Researcher: The target is glutathione peroxidase from Legionella: MNSKLQKTQQSSIYDVPVDTMDGGRTNLKAYEGKVMLLVNVASRCGFTSQYKELEAMHQEYREEGLAILGFPCNQFAQQEPGTDAEIKEFAESCYRVSFPLFAKIDVKGKNQAPLYAFIKKHIKRRPFKFIPWNFSKILVDPKGNVLKQYLPITSFKKIRKDIEKLLNSI

The starting design is an 85-residue minibinder: MKILTYNYEVESDEKDPIKQKTLALMIFFRILEKYIEENDIVSVEDLDGYLEYDKEKKTVTIKYKFESEDGDIYNFNFTLKQVKQ

Co-folded model of the target and the binder:
Amino acid sequence: MNSKLQKTQQSSIYDVPVDTMDGGRTNLKAYEGKVMLLVNVASRCGFTSQYKELEAMHQEYREEGLAILGFPCNQFAQQEPGTDAEIKEFAESCYRVSFPLFAKIDVKGKNQAPLYAFIKKHIKRRPFKFIPWNFSKILVDPKGNVLKQYLPITSFKKIRKDIEKLLNSI
Amino acid sequence: MKILTYNYEVESDEKDPIKQKTLALMIFFRILEKYIEENDIVSVEDLDGYLEYDKEKKTVTIKYKFESEDGDIYNFNFTLKQVKQ
């Protein structure tokens, strides 16, 4: 009987359901083996210009195994009020975003998305066990381990260095 | 359980409201990051967080509340004021 083993091993980040902007549901299995950078985003935030650097990183590292995944969220100062279609149009037209954007979610509270509940439960490095603001980033290694959280103000130089280290070890 | 309240007030000559909000967030999160690091705080749950811009007073207010692993409640109140004539 393997019920105890299944109970203790039944969740991985790749099996967590995520909703797509077209109203569908998928998971993250397509990204297994890649370094993932998970970013909660907003269109009307003072940090929204970070879309430029995120897109640059996507273009630079995607062939080396980086996946940047955007998750719109309206919970921080109501800075993502639009529909999924409006959010997608803004990111594509204003910042030429070509990395995946998923359906708008909650990242905290009783209706938090399963992905962010998983992150909160499994993240090993602080400073926080919650998502503090728009453009927080979560680093996931190629085996699906949730490694660390970056604050919105964490320099992209540091984030790039951490990502390159993981990519070189693939 | 302790309830710890911190109040910060900073002045800036930035006049654009979007840039003022961004500057306020940058300064606030640096203060918060440094405080948490220096005091080895392990936060468990955010309780409240908001940002408000008052265009008559030309101020940005950030209020941030969280609970630490030890059960202490932290209230951070931050204000960025425009200082020009």
């Amino acid at each position: 009987m393997n019920s105890k083993l299944q109970k203790t091993q039944q969740s991985s980040i790749y099996d967590v359901p995520v909703d797509t902007m077209d109203g569908g549901r998928t998971n993250l299995k397509a990204y297994e083996g890649k370094v993932m950078l998970l970013v909660n985003v907003a269109s009307r935030c003072g940090f929204t210009s970070q879309y430029k650097e995120l897109e640059a990183m996507h273009q630079e590292y995607r062939e080396e195994g980086l996946a940047i995944l955007g998750f719109p969220c309206n919970q921080f100062a109501q800075q993502e009020p639009g529909t999924d279609a409006e959010i997608k149009e803004f990111a594509e037209s204003c910042y030429r975003v070509s990395f995946p954007l998923f359906a708008k979610i909650d990242v905290k509270g009783k209706n938090q998305a399963p992905l962010y509940a998983f992150i909160k439960k499994h993240i090993k490095r602080r400073p926080f066990k919650f998502i503090p603001w728009n453009f927080s980033k979560i680093l996931v290694d190629p085996k699906g381990n949730v490694l660390k959280q970056y604050l919105p103000i964490t320099s992209f130089k540091k984030i790039r260095k951490d990502i390159e280290k993981l990519l070189n070890s693939i | 359980m302790k309830i710890l309240t911190y109040n910060y007030e900073v002045e800036s000559d930035e006049k654009d409201p979007i840039k003022q909000k961004t500057l306020a967030l940058m300064i606030f999160f640096r203060i918060l990051e440094k405080y948490i690091e220096e005091n080895d705080i392990v936060s468990v749950e955010d309780l409240d967080g908001y940002l408000e811009y008052d265009k008559e007073k030309k101020t940005v207010t950030i209020k941030y509340k969280f609970e630490s692993e030890d059960g202490d409640i932290y209230n951070f109140n931050f204000t960025l004021k425009q200082v020009k004539q």

Where do they meet?

Modeller: Mostly on target loops. The binder's first helix lies against target Gly46, Phe47, Phe128, Pro132, Trp133, Leu151 and Ile153, while a binder loop and strands reach target Phe130, Trp133 and nearby lysines. Every structure and effect here is computed by prediction, not measured.

Researcher: What does Met26→Ile in the binder's helix do?

Modeller: Predicted affinity stays about level, so the starting design remains the current lead. Methionine touches target Phe47 and Ile153, whereas the shorter isoleucine reaches only Ile153. Binder Phe66 also leaves target Phe130, at no evident cost.

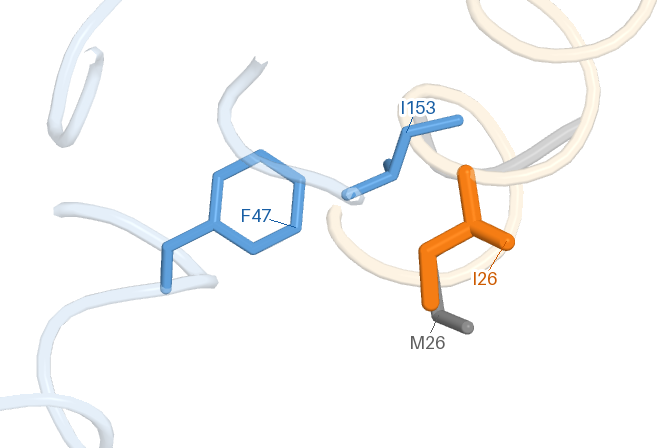
Met26→Ile beside target Phe47 and Ile153, with the old side chain gray, the new one orange and target residues blue. Only one of the repeated predictions is pictured each time, with dashes for its possible hydrogen bonds; some don't hold up in repeat predictions, and the text doesn't count them.

Researcher: And Arg30→Asn/Glu45→Asp?

Modeller: That candidate comes out behind in the prediction. Arg30, in the helix, rests on target Ile153, and Glu45, in the second strand, forms a salt bridge with target Lys120. The shorter replacements may not reach, but the variant has no reliable placement, and their effects cannot be separated.

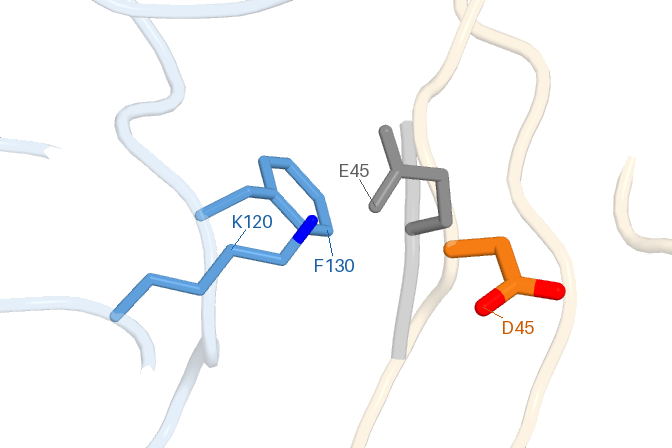
Glu45→Asp, overlaid on the earlier pose, with target Lys120 and Phe130.

Researcher: What about Lys21→Glu in the helix?

Modeller: The modelled interaction gets stronger, making this the current lead. Lysine has no steady partner, while glutamate sits against target Gly46 and hydrogen-bonds to its backbone and to target Gln79. This spot seems to suit a hydrogen-bond acceptor. Binder Asp46 also settles against target Lys108, and binder Tyr64 against target Trp133.

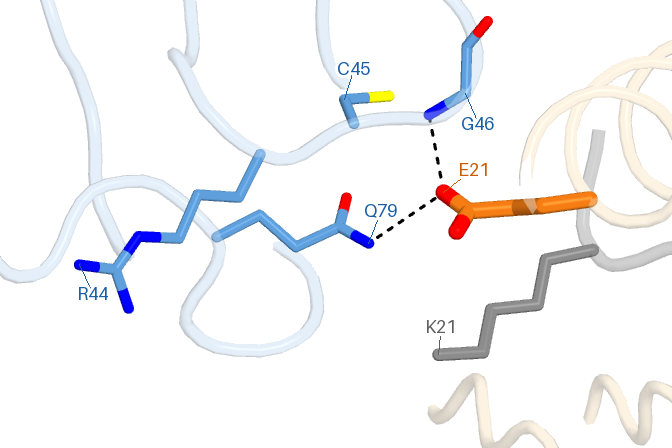
Lys21→Glu with target Arg44, Cys45, Gly46 and Gln79.

Researcher: How does Leu51→Gly in the second strand fare?

Modeller: Predicted affinity falls. Leucine lies against target Trp133, which glycine hardly reaches, and binder Glu45 loses its salt bridge to target Lys120. Glycine removes nonpolar surface and may also loosen the strand.

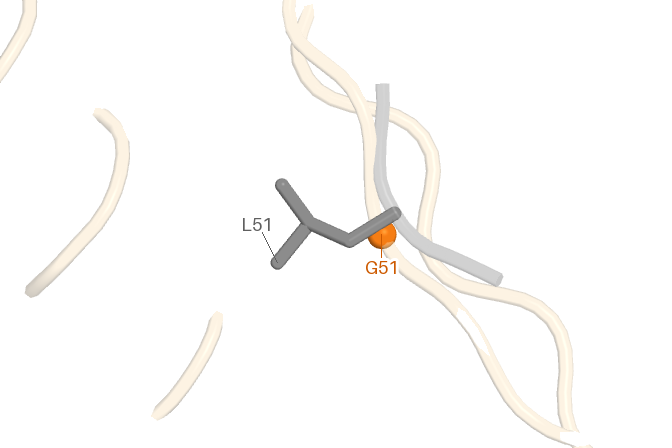
Leu51→Gly, with the old binder overlaid on the new pose.

Researcher: And Glu21→Leu/Met26→Tyr?

Modeller: The modelled interface deteriorates sharply, leaving no dependable pose. Leucine cannot make glutamate's hydrogen bonds to target Gly46 and Gln79, and tyrosine may crowd methionine's space by target Phe47 and Ile153. Either or both could be responsible.

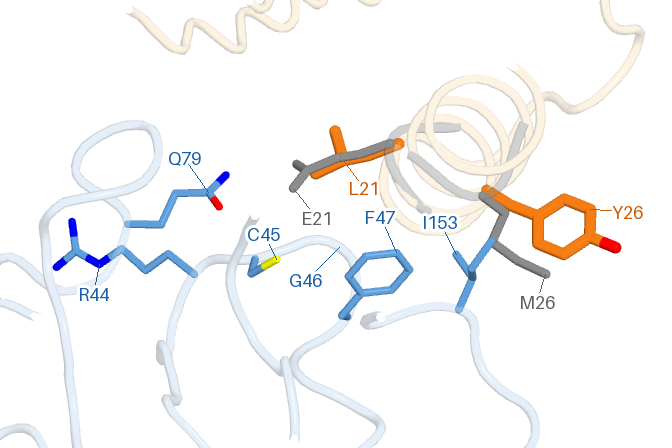
Glu21→Leu/Met26→Tyr, overlaid on the earlier pose, with target Gly46, Phe47, Gln79 and Ile153.

Researcher: What happens with Glu21→Arg/Ile36→Thr?

Modeller: The pair is predicted to destabilize the complex. Arginine gives up the bonds to target Gly46 and Gln79 and finds no lasting partner. Farther along the helix, isoleucine leans on target Phe128, while the smaller, more polar threonine only grazes it and Pro127. Binder Tyr64 also leaves target Trp133. Both substitutions plausibly contribute.

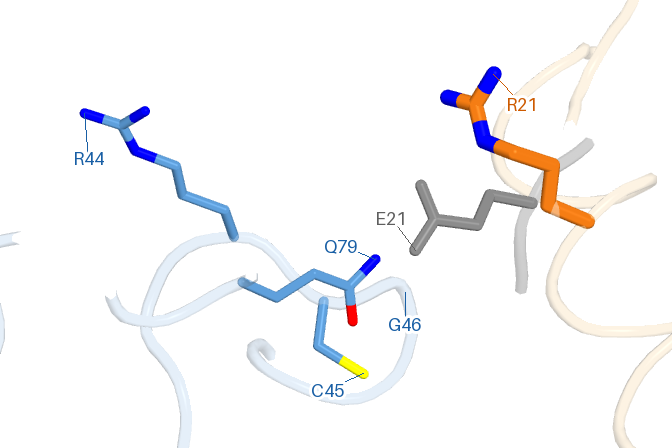
Glu21→Arg with target Arg44, Cys45, Gly46 and Gln79.

Researcher: What about Phe29→Asp, in the middle of the helix?

Modeller: Predicted affinity falls steeply. Phenylalanine occupies a nonpolar patch formed by target Pro132, Trp133 and Ile153. The aspartate variant cannot be placed with confidence, probably because a small charged group fills that space poorly and is costly to bury.

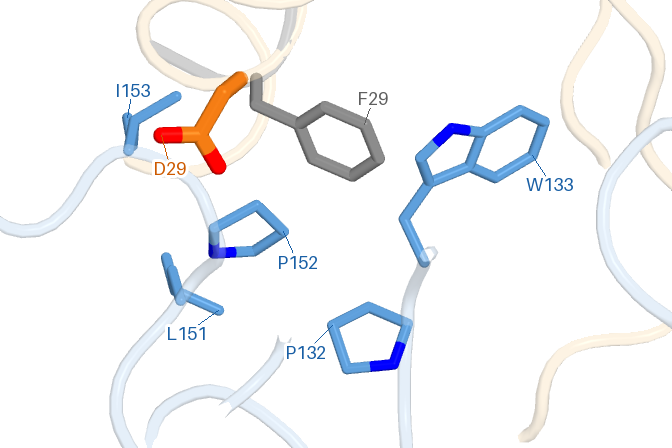
Phe29→Asp, overlaid on the earlier pose, with target Pro132, Trp133 and Ile153.

Researcher: And Leu25→Lys, one turn earlier?

Modeller: It comes out far behind in the prediction. Leucine nestles against the rings of target Phe47 and Trp133. No convincing pose emerges with lysine, whose charged tip presumably prefers water to this hydrophobic site.

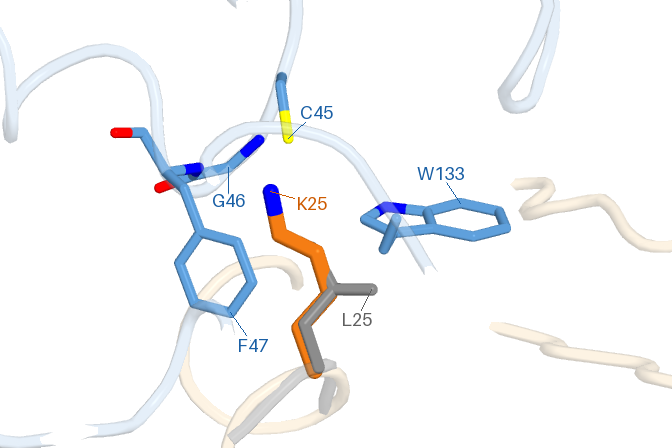
Leu25→Lys, overlaid on the earlier pose, with target Phe47 and Trp133.

Researcher: What does Ser43→Tyr/Tyr64→Ile do?

Modeller: The modelled interaction gets weaker. In the binder loop, Tyr43 still bonds to the backbone of target Pro127 and Lys129, and touches Phe128 as well as Phe130. In the third strand, Ile64 stays on target Trp133 but lacks tyrosine's hydrogen bond to the Pro132 backbone. Binder Glu21 also loses target Gly46. These losses may outweigh the added packing.

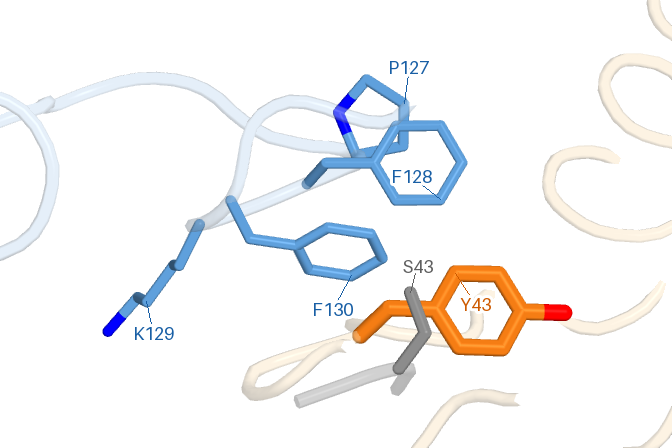
Ser43→Tyr with target Pro127, Phe128, Lys129 and Phe130.

Researcher: And Val42→Glu/Ser43→Pro in that loop?

Modeller: The modelled interface improves greatly, and this candidate becomes the current lead. Valine only brushes target Arg125, whereas glutamate forms a salt bridge with target Lys129. Proline gives up serine's hydrogen bond to target Pro127, keeps the backbone bond to Lys129, and rests on Phe128 as well as Phe130. Elsewhere, binder Arg30 meets target Ile153 and binder Glu45 loses its salt bridge. Proline may stiffen the loop in a fitting shape, but neither substitution can be credited alone.

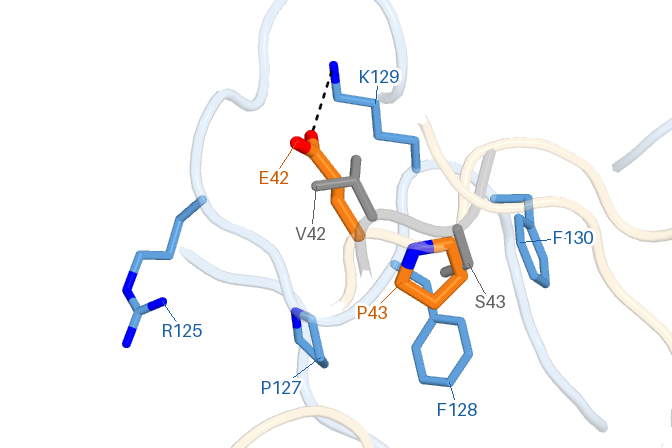
Val42→Glu/Ser43→Pro with target Arg125, Pro127, Phe128, Lys129 and Phe130.

Researcher: How about Glu33→Asp/Ile36→Trp in the helix?

Modeller: Predicted affinity falls a long way. Position 33 still touches target Leu151, and position 36 target Phe128. However, binder Leu32 leaves target Phe128, binder Pro43 loses its backbone bond to target Lys129, and binder Tyr64 shifts from target Trp133 to Phe130. The bulky tryptophan might displace its neighbours, though the shorter aspartate could matter too.

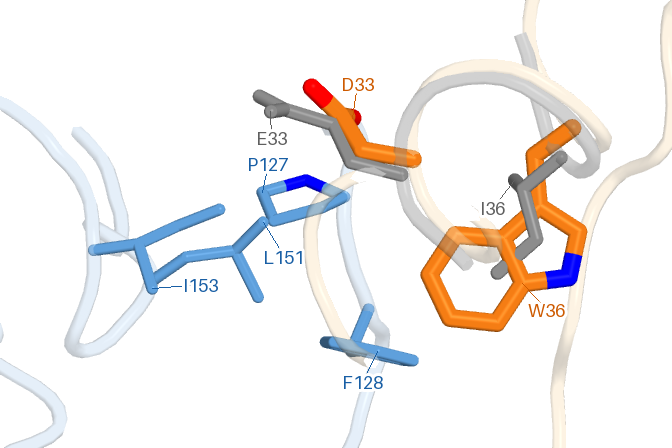
Glu33→Asp/Ile36→Trp with target Pro127, Phe128, Leu151 and Ile153.

Researcher: And Thr22→Ala, earlier in the helix?

Modeller: The modelled interaction is essentially unchanged, and the current lead stands. Alanine still touches target Gly46 but lacks threonine's hydrogen bond to its backbone, and binder Met26 slips off target Phe47. Both contacts appear dispensable.

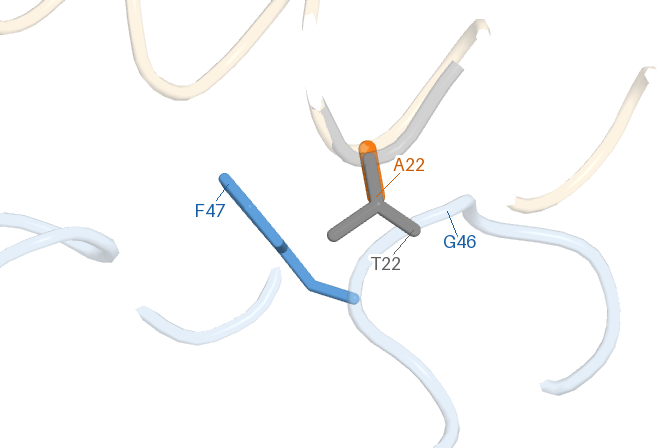
Thr22→Ala with target Gly46 and Phe47.

Researcher: What about Val44→Trp/Gly49→Tyr in the second strand?

Modeller: It comes out about even in the prediction and is not carried forward. The original residues scarcely reach the target. Trp44 lies on target Lys129, while Tyr49 contacts target Phe76, Lys108 and Trp133, hydrogen-bonding to Lys108. Binder Glu42 loses its salt bridge, which might offset those gains.

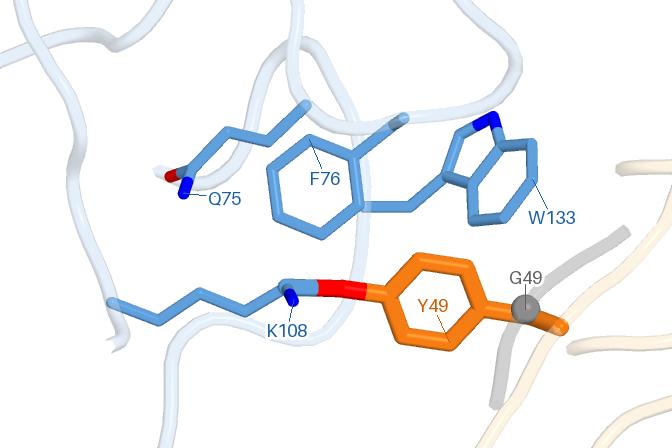
Gly49→Tyr with target Gln75, Phe76, Lys108 and Trp133.

Researcher: And Thr22→Gly?

Modeller: Predicted affinity hardly moves, so threonine stays. Glycine drops the hydrogen bond and only skims target Gly46 and Phe47, and binder Met26 again leaves Phe47. As with alanine, this suggests the side chain at 22 contributes little.

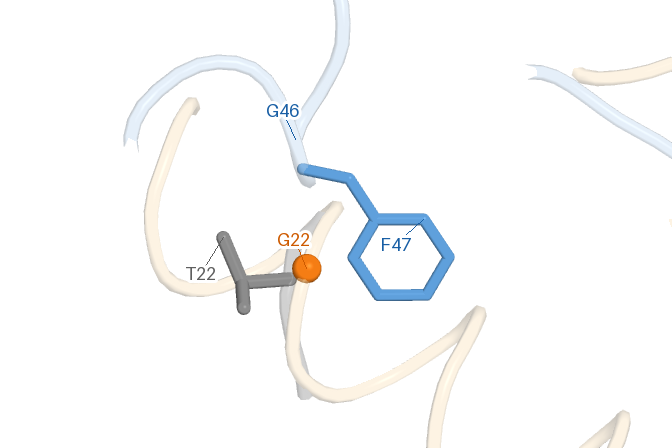
Thr22→Gly with target Gly46 and Phe47.

Researcher: What does Leu25→Phe do?

Modeller: It is predicted to destabilize the complex severely. Like leucine, phenylalanine touches target Phe47 and Trp133, but binder Met26, Arg30 and Tyr64 lose target Phe47, Ile153 and Trp133, respectively. Although binder Phe29 and Tyr64 gain other contacts, the larger ring may seat the helix less well. Being hydrophobic seems insufficient here.

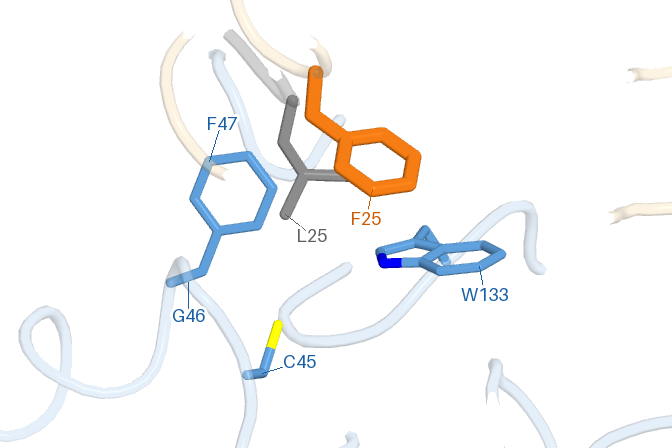
Leu25→Phe with target Cys45, Gly46, Phe47 and Trp133.

Researcher: And Glu42→Tyr/Pro43→Trp?

Modeller: The modelled interaction gets much weaker. Tyr42 lies against target Arg125 and Arg126 instead of pairing with Lys129. Trp43 keeps target Phe128 but loses Phe130 and the backbone bond to Lys129. Even binder Glu21 lets go of target Gly46 and Gln79, suggesting that the bulkier loop shifts the whole binder.

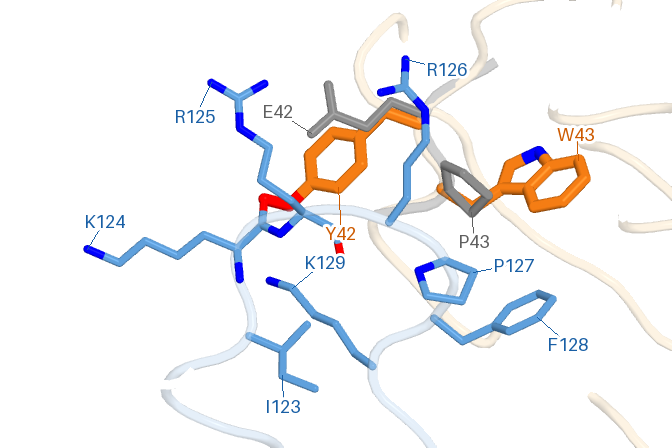
Glu42→Tyr/Pro43→Trp, with the old binder overlaid on the new pose, beside target Arg125, Arg126, Phe128 and Lys129.

Researcher: How does Phe29→Ile fare?

Modeller: The modelled interface deteriorates badly, with no trustworthy placement. In the current lead, phenylalanine spans target Trp133 and Ile153. Isoleucine is nonpolar too, but shorter and branched, so the ring's reach and flat shape probably matter.

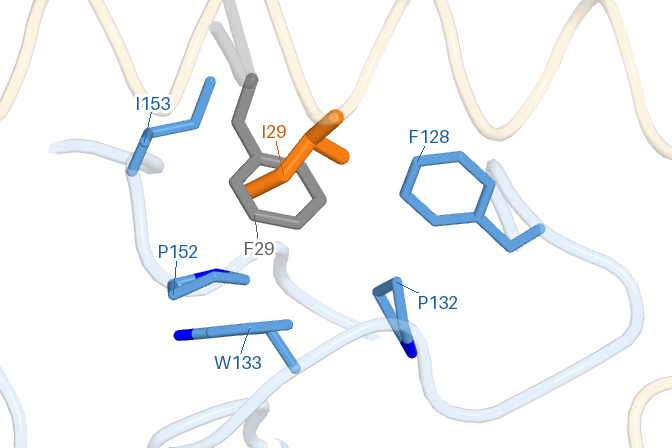
Phe29→Ile with target Pro132, Trp133 and Ile153.

Researcher: And Asp46→Leu in the binder's second strand?

Modeller: Predicted affinity rises, and this becomes the current lead. Aspartate touches target Phe130 and forms a salt bridge with target Lys108. Leucine gives up the charge pairing, still touches both, and adds target Phe76. Target Pro132 meanwhile trades packing with binder Tyr64 for binder Phe29. The aromatic rings and lysine's hydrocarbon stem apparently suit a nonpolar partner.

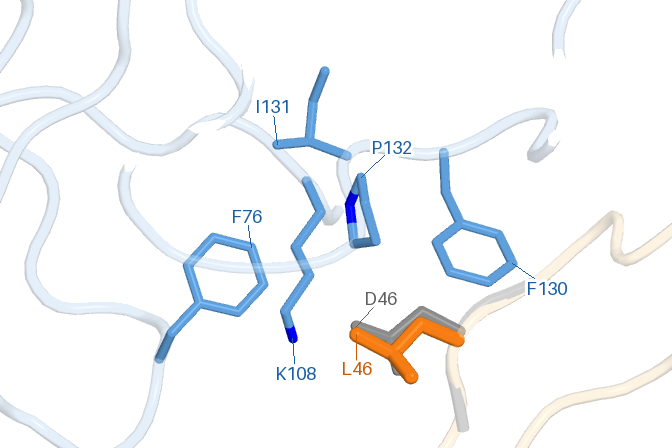
Asp46→Leu with target Phe76, Lys108 and Phe130.

Researcher: Which design is best overall?

Modeller: The one carrying Lys21→Glu/Val42→Glu/Ser43→Pro/Asp46→Leu, which comes out far ahead of the start in the prediction, with a confidently modelled interface: MKILTYNYEVESDEKDPIKQETLALMIFFRILEKYIEENDIEPVELLDGYLEYDKEKKTVTIKYKFESEDGDIYNFNFTLKQVKQ

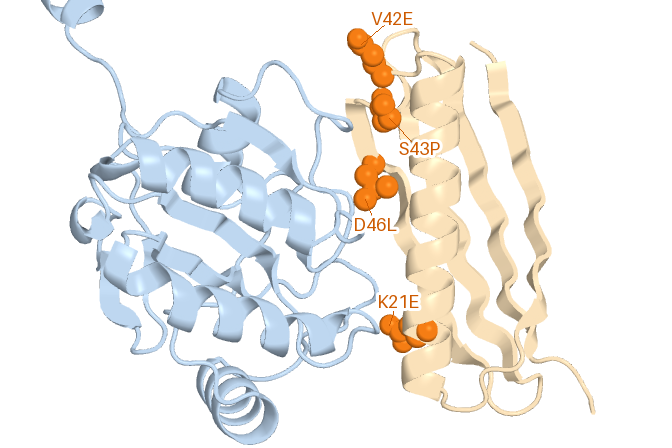
The final complex, with the target pale blue, the binder pale orange and side chains that differ from the start as orange spheres.

Researcher: So what does this target want from a binder?

Modeller: The predictions favor closely fitted nonpolar side chains around target Phe47, Trp133 and Ile153: binder Leu25 and Phe29 above all, supported by Leu51. They favor glutamate at binder position 21 to hydrogen-bond with target Gly46 and Gln79, and leucine at 46 against target Phe76 and Phe130. In the binder loop they favor Glu42 with Pro43, although only the proline keeps steady target contacts in the final model. Binder position 22 tolerates smaller residues, 26 accepts isoleucine, and aromatic residues at 44 and 49 together bring no net gain.

The predictions argue against adding charge or changing shape at 25 and 29, removing the side chain at 51, or placing large aromatics at both 42 and 43. On the evidence of paired substitutions only, they also favor keeping binder Ile36 and Tyr64.